The surface this nanobody covers is a patch of helices and connecting loops, where charged side chains border a stretch of nonpolar and aromatic ones. It belongs to an RNA polymerase alpha subunit C-terminal domain-containing protein from Eubacteriales. Every structure and every judgment of binding here comes from computational prediction, with nothing measured.

Our target is: MNIDILLKKLAKPAQRAIENEGITTMEQLSRYSEKEFSELHGIGKNAMNIIKEIMSENDVAFSDKK

The starting nanobody is: QVQLQESGGGLVQAGGSLRLSCAAAGRTSSLRVTGWFRQAPGKEREFVGTMELSNGRTYYADSVKGRFIISRDNAKNTVYLQMNSLKPEDTAVYYCAATSRPLLTEKTADYWGQGTQVTVSS

Folding the sequences together gives this model.
Amino acid sequence: MNIDILLKKLAKPAQRAIENEGITTMEQLSRYSEKEFSELHGIGKNAMNIIKEIMSENDVAFSDKK
Amino acid sequence: QVQLQESGGGLVQAGGSLRLSCAAAGRTSSLRVTGWFRQAPGKEREFVGTMELSNGRTYYADSVKGRFIISRDNAKNTVYLQMNSLKPEDTAVYYCAATSRPLLTEKTADYWGQGTQVTVSS
């Protein structure tokens, strides 16, 4: 699943954070734990809420790695 | 901090096999992902494949799936790239890279090796 549908819903700081990590697919995003992803610069509470909603809609989840 | 050294490159005929090694030295305990990129003359460096060091899970570019296999030897801090059924288009300088981040890309690589030439003749 391409990350573009997520990027379209995010503000520029969150878009840059995802791009700087090199994430281009939902599967790549799921390699992060929720905690470590939320700690990226540019990923705020609103961005996390949007990201989690879209991940749930696409049947993917953050890893359980700490 | 971490030094990566590739070895095993050379000249091989189409259809042949070659195994590359990436030996890591230094503070390697922080590394999460090690992998391989390649660059053919006049082209951008491209992803080949990676291994997550905690669980051994591997990921490959579509162009090499089923032909290339990443493995490791933890006792030697070494990751391997077994290249089978080689084609002339696999000709490139192969680079080992590593990162302490969850995803290894051109942007997230913390360490790069010097590269090793692989030439596949027809």
């Amino acid at each position: 699943m391409n990350i573009d549908i997520l990027l379209k819903k995010l503000a520029k700081p969150a878009q840059r954070a995802i791009e700087n990590e090199g994430i281009t697919t939902m599967e790549q995003l799921s390699r992060y734990s929720e905690k470590e992803f939320s700690e990226l610069h540019g990923i705020g509470k609103n961005a996390m809420n949007i990201i989690k909603e879209i991940m749930s809609e696409n049947d993917v989840a953050f890893s359980d790695k700490k | 901090q971490v030094q990566l050294q590739e070895s095993g490159g050379g000249l091989v005929q189409a259809g042949g096999s070659l195994r590359l090694s990436c030996a890591a030295a230094g503070r390697t305990s922080s590394l999460r992902v090690t992998g391989w990129f390649r660059q053919a003359p006049g082209k951008e460096r491209e992803f080949v494949g990676t291994m997550e060091l905690s669980n051994g899970r591997t990921y490959y570019a579509d162009s090499v799936k089923g032909r290339f296999i990443i493995s490791r030897d933890n006792a030697k801090n070494t990751v391997y790239l077994q290249m089978n059924s080689l084609k002339p288009e696999d000709t490139a300088v192969y680079y080992c890279a590593a990162t302490s981040r969850p995803l290894l890309t051109e942007k997230t690589a913390d360490y790069w090796g010097q590269g090793t030439q692989v030439t596949v003749s027809s």

Residues are numbered sequentially along each chain, with no antibody numbering scheme.

At the start, the binder's CDR3 loop lays L103 against the target's I23, Q28, R31 and Y32, with P102 also resting on that tyrosine. In the same loop, R101 forms a salt bridge with target E21, T105 touches target G22, T108 touches target E21, and K107 hydrogen-bonds to the backbone of target E19. From CDR1, binder R32 pairs with target E36, and from CDR2, Y59 leans on target R31.

Each round makes one or more swaps in the working design, meaning the best so far, and is compared with it.

## Round 1: S54Y

We begin in CDR2 with S54Y, which is neither a better nor a poorer predicted binder. The serine has no consistent contact, while the tyrosine reaches target K65. That lysine sits near the end of the chain, where a contact may be worth little. We keep the serine.

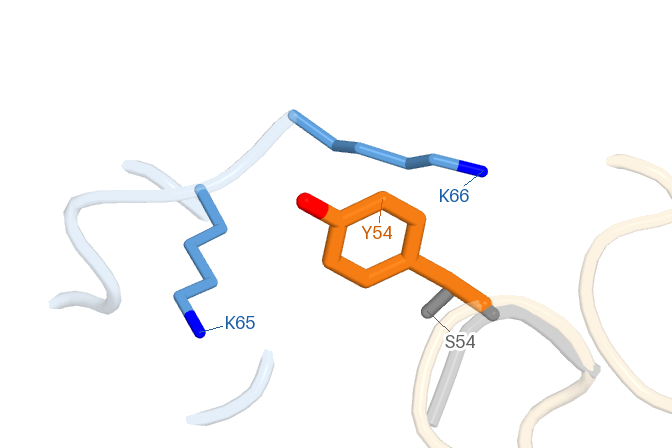
S54Y near target K65 and K66, with the old side chain in gray, the new one in orange and target residues in blue. These views use one predicted model apiece and draw its polar contacts as dashes; the text goes by what most predictions agree on, which may be fewer bonds.

## Round 2: L103Y

L103Y, in CDR3, gives a far poorer predicted binder. Leucine nestles among target I23, Q28, R31 and Y32, but with tyrosine the nanobody cannot be placed reliably. A large, rigid ring probably does not fit there, and we drop it.

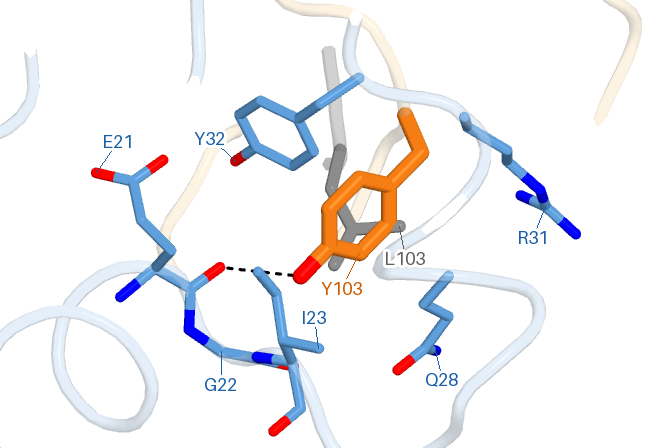
L103Y among target I23, Q28, R31 and Y32.

## Round 3: R32Y

With R32Y in CDR1, we have a poorer predicted binder. A neutral tyrosine cannot replace the arginine's salt bridge to target E36, and the pose becomes uncertain. The charge pair likely helps hold the nanobody in place, so arginine stays.

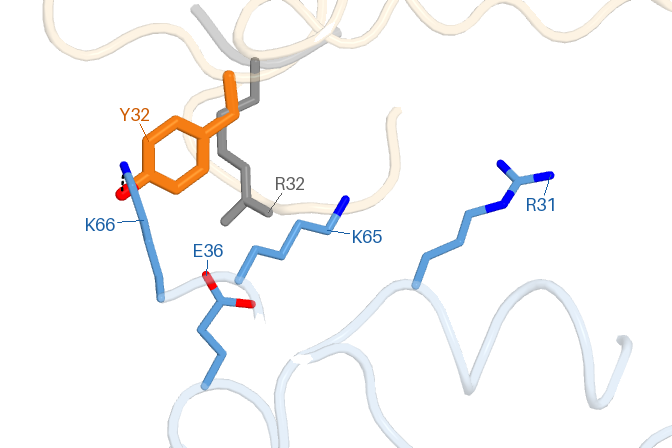
The binder's R32Y, with target R31, E36, K65 and K66.

## Round 4: R32K+R101T

Next is R32K+R101T, a much poorer predicted binder. These arginines pair with target E36 and E21, respectively. Lysine keeps the charge with less reach, while threonine gives up both. No dependable pose emerges, and we cannot divide the blame between the swaps. Neither is kept.

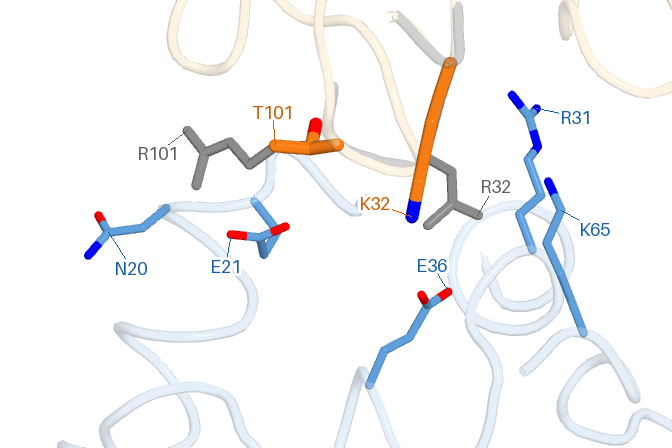
R32K+R101T laid onto the working design's pose, near target E21 and E36.

## Round 5: Y59D+L103H

Y59D+L103H turns out to be a far poorer predicted binder. Both original side chains lie against target R31. Aspartate might attract that arginine, but it lacks tyrosine's broad face, and histidine puts a polar ring in leucine's place. Either could explain why the complex no longer settles, and both are discarded.

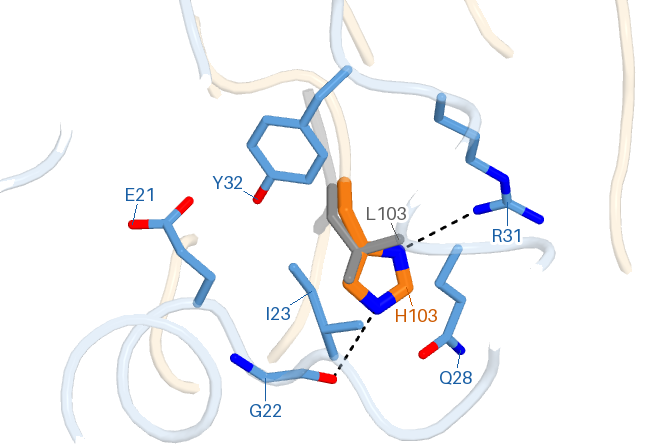
The L103H swap, with target I23, Q28, R31 and Y32.

## Round 6: P102H+L103T

Changing neighbors in CDR3, P102H+L103T makes a much poorer predicted binder, with no trustworthy pose. Proline and leucine both rest on target Y32. Histidine may loosen a loop that proline stiffens, and threonine offers less nonpolar surface than leucine. We leave both behind.

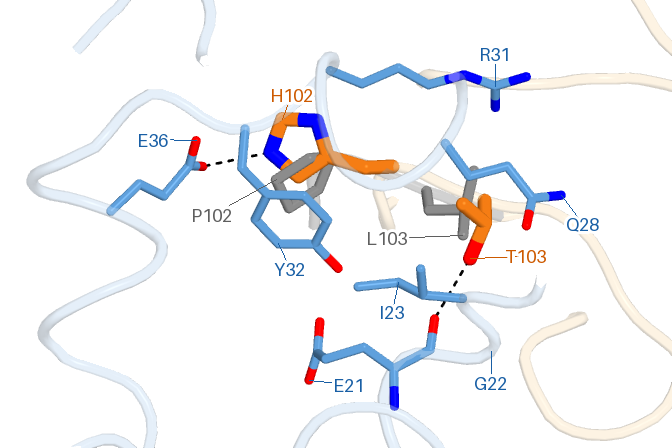
P102H+L103T beside target I23, R31, Y32 and E36.

## Round 7: S54G+L103K

The pair S54G+L103K is a far poorer predicted binder, and its placement is uncertain. Binder S54 has no regular contact to lose, though glycine could make CDR2 floppier. Lysine brings a positive charge into leucine's niche beside target R31, which makes it the likelier culprit, though the pair cannot prove that. The working design stands.

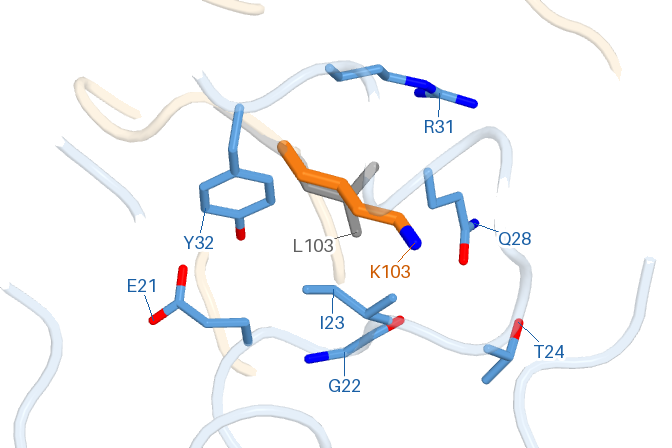
L103K laid onto the working design's pose, among target I23, Q28, R31 and Y32.

## Round 8: L103Q

On its own, L103Q yields a poorer predicted binder. Glutamine is close to leucine in size, yet no convincing pose replaces the packing around target I23 and Y32. This suggests the niche is unfriendly to a polar tip, and leucine remains.

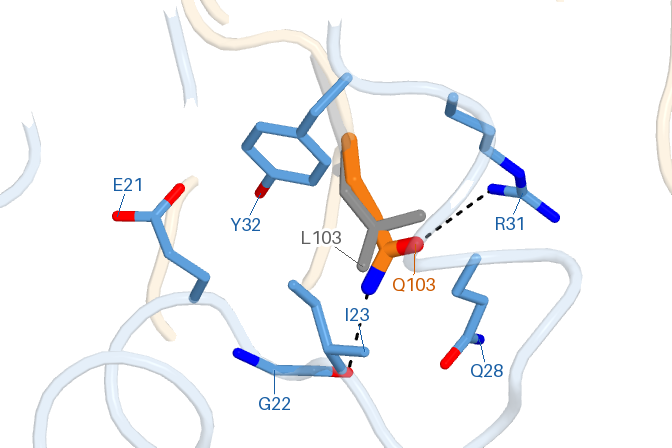
L103Q with target I23, Q28, R31 and Y32.

## Round 9: R32T+K107D

Now take R32T+K107D, which is a much poorer predicted binder. Threonine cannot make the salt bridge to target E36. Aspartate cannot donate lysine's hydrogen bond to the backbone of target E19, and it brings negative charge toward an acidic stretch. Either might account for the unresolved pose, and we take neither forward.

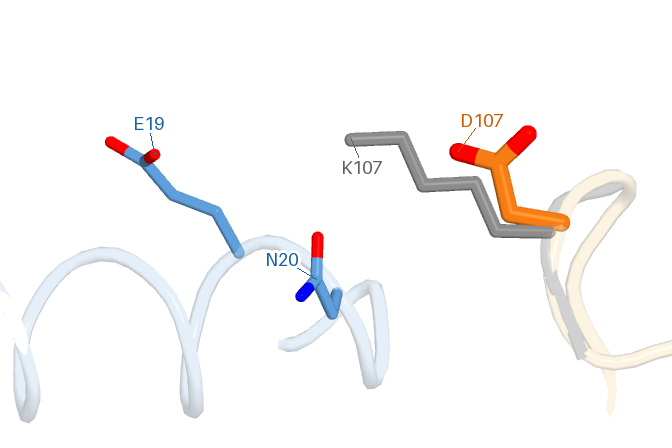
K107D laid onto the working design's pose, beside target E19 and N20.

## Round 10: E52D+P102N

A poorer predicted binder comes from E52D+P102N. Binder E52, in CDR2, only grazes target R31, and aspartate is shorter still. Asparagine puts a small polar group where proline meets target Y32, perhaps weakening that packing. With no reliable pose to inspect, the cause stays open, and both swaps are dropped.

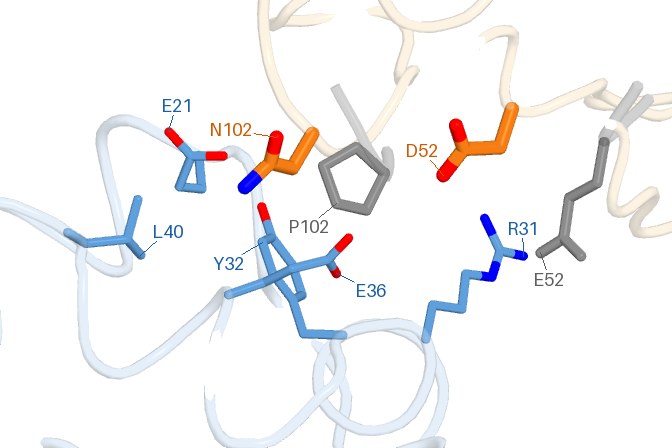
E52D+P102N near target E21, R31, Y32 and E36.

## Round 11: L103I+K107R

L103I+K107R is about as good a predicted binder as the working design. Isoleucine holds on to target Q28, R31 and Y32 but loses I23. Arginine trades the bond to target E19 for packing and hydrogen bonding with N20. Elsewhere, binder E52 gains a salt bridge to target R31, and binder Y59 a hydrogen bond to target E27. Isoleucine seems tolerated, but the new contacts bring no net gain, so we keep the starting sequence.

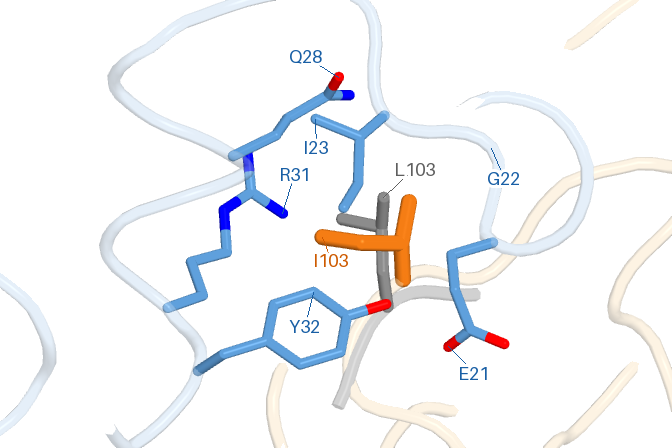
The L103I swap, with target I23, Q28, R31 and Y32.

## Round 12: T50E+L103I

T50E+L103I gives us a better predicted binder and becomes the working design. Threonine 50, in CDR2, has no lasting contact, whereas the longer, negative glutamate forms a salt bridge with target R31. Isoleucine retains leucine's partners, including target I23.

Around them, binder Y59 now touches target E27, P102 reaches target R31, and T105 hydrogen-bonds to the backbone of target E21. The new salt bridge is a plausible source of the gain, but neither swap is tested alone.

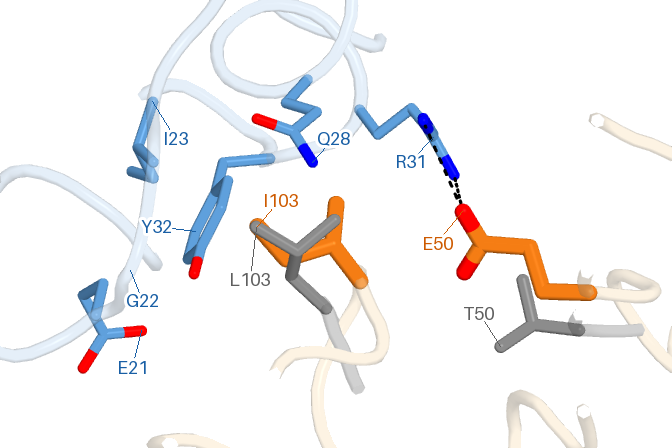
T50E+L103I with target I23, Q28, R31 and Y32.

## Round 13: R101K

The conservative swap R101K is a better predicted binder. Arginine and lysine both form a salt bridge with target E21, so the contacts do not explain the difference. Lysine's smaller head may simply fit more easily. We carry it forward.

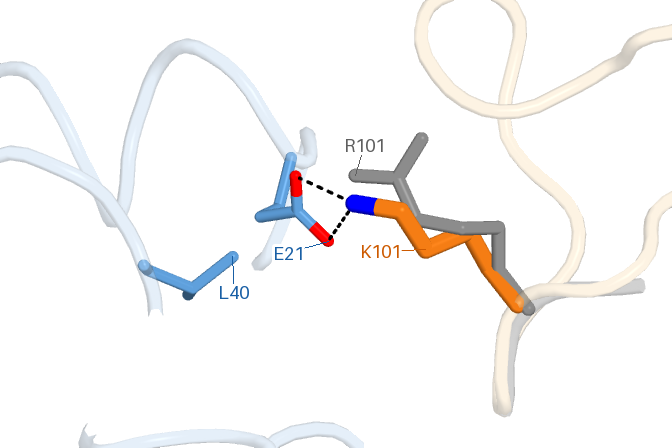
R101K near target E21 and L40.

## Round 14: D110A

With D110A, we get an essentially unchanged predicted binder. Neither side chain at this CDR3 position keeps contact with the target, which probably explains why removing the charge matters so little. Aspartate stays.

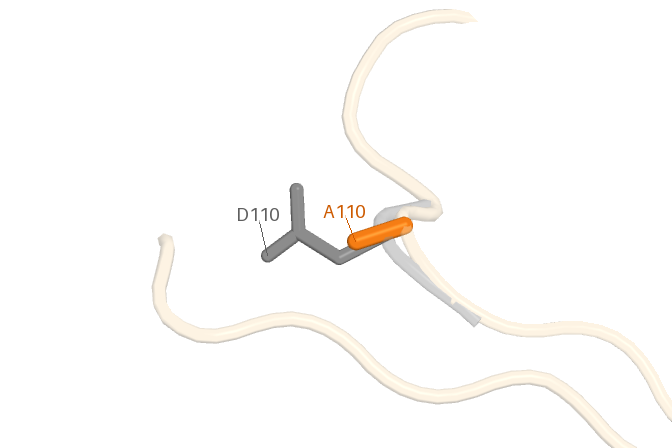
D110A, with no target residue close enough to be drawn.

## Round 15: I103M

I103M leaves us with a far poorer predicted binder. Isoleucine fits against target I23, Q28, R31 and Y32, while methionine gives no secure pose. Methionine is nonpolar too, but longer, unbranched and more flexible, so shape appears to matter along with greasiness. We keep isoleucine.

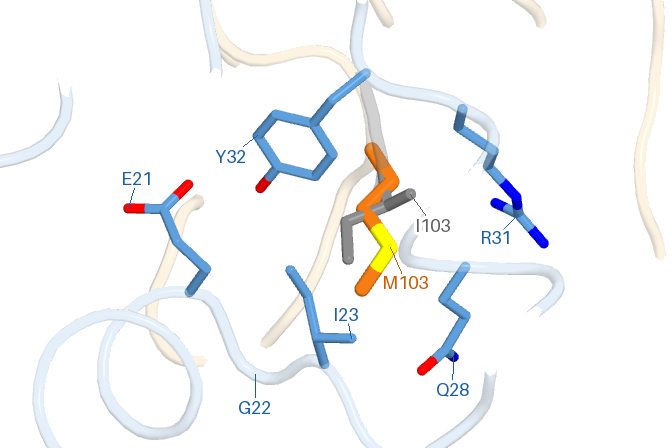
I103M among target I23, Q28, R31 and Y32.

## Round 16: E52Q+P102M

E52Q+P102M makes a better predicted binder, and we adopt both swaps. The pose shifts. Where binder E52 only brushes target R31 and K65, glutamine hydrogen-bonds to the backbone of R31 and rests on target Y32. Its amide can donate a hydrogen bond, which a charged glutamate cannot.

Where binder P102 touches target R31 and Y32, methionine stretches across E21, Y32, E36, F37 and L40, with backbone hydrogen bonding to E21 and Y32. Replacing proline frees a backbone NH, but histidine and asparagine do that too, so the long nonpolar side chain may matter. All of these swaps come paired, so methionine cannot take sole credit.

Binder I103 gives up target Y32, gains G22, and makes a backbone-to-backbone hydrogen bond with E21. Binder K101 now lies against target E21 without its salt bridge, and binder Y59 leaves target E27.

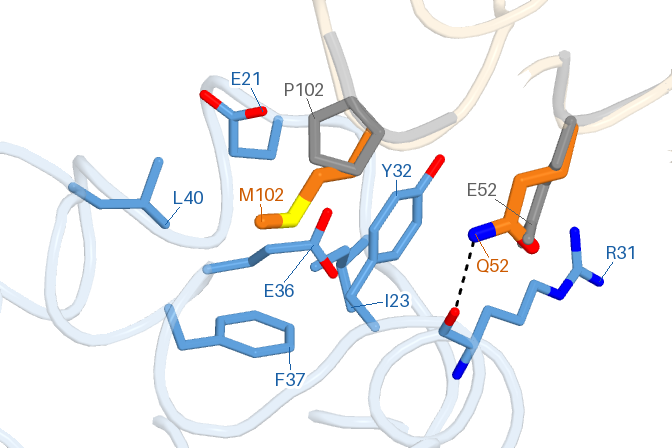
E52Q+P102M with the old binder laid onto the new pose, near target E21, R31, Y32, E36, F37 and L40.

## The design we end with

The best design overall carries T50E+E52Q+R101K+P102M+L103I. It is a far better predicted binder than the start, and its interface is modelled with confidence.

Its sequence is: QVQLQESGGGLVQAGGSLRLSCAAAGRTSSLRVTGWFRQAPGKEREFVGEMQLSNGRTYYADSVKGRFIISRDNAKNTVYLQMNSLKPEDTAVYYCAATSKMILTEKTADYWGQGTQVTVSS

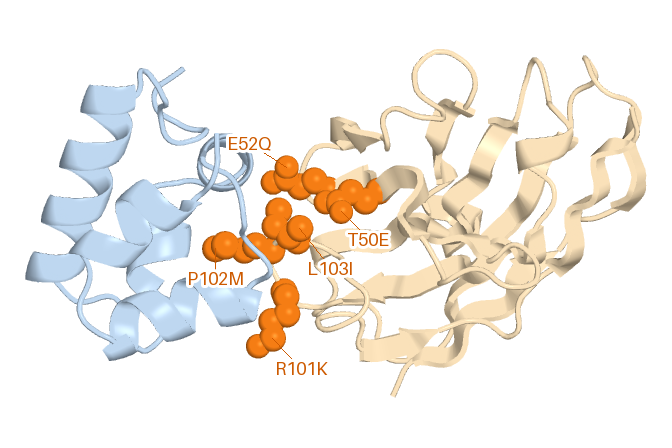
The whole final complex, with the target in pale blue, the binder in pale orange and side chains that differ from the start as orange spheres.

So what does this target want? The predictions favor a nonpolar center in CDR3. Binder position 103 suits isoleucine or leucine, set against target I23, Q28 and R31. Next door, methionine at 102 reaches target Y32, F37 and L40, while the loop's backbone hydrogen-bonds to target E21.

Around that center, they favor complementary charges, with binder R32 facing target E36 and binder E50 facing target R31. Binder Y59 also packs against that arginine, Q52 bonds to its backbone, and lysine is preferred at binder 101, beside target E21. Binder R57 remains close to the like-charged target K66, a possible liability that is untested.

The predictions argue against aromatic, polar, charged or long unbranched side chains at binder 103, and against giving up the arginine at binder 32. The swaps tried alone at binder 54 and 110, away from the center, offer no predicted gain.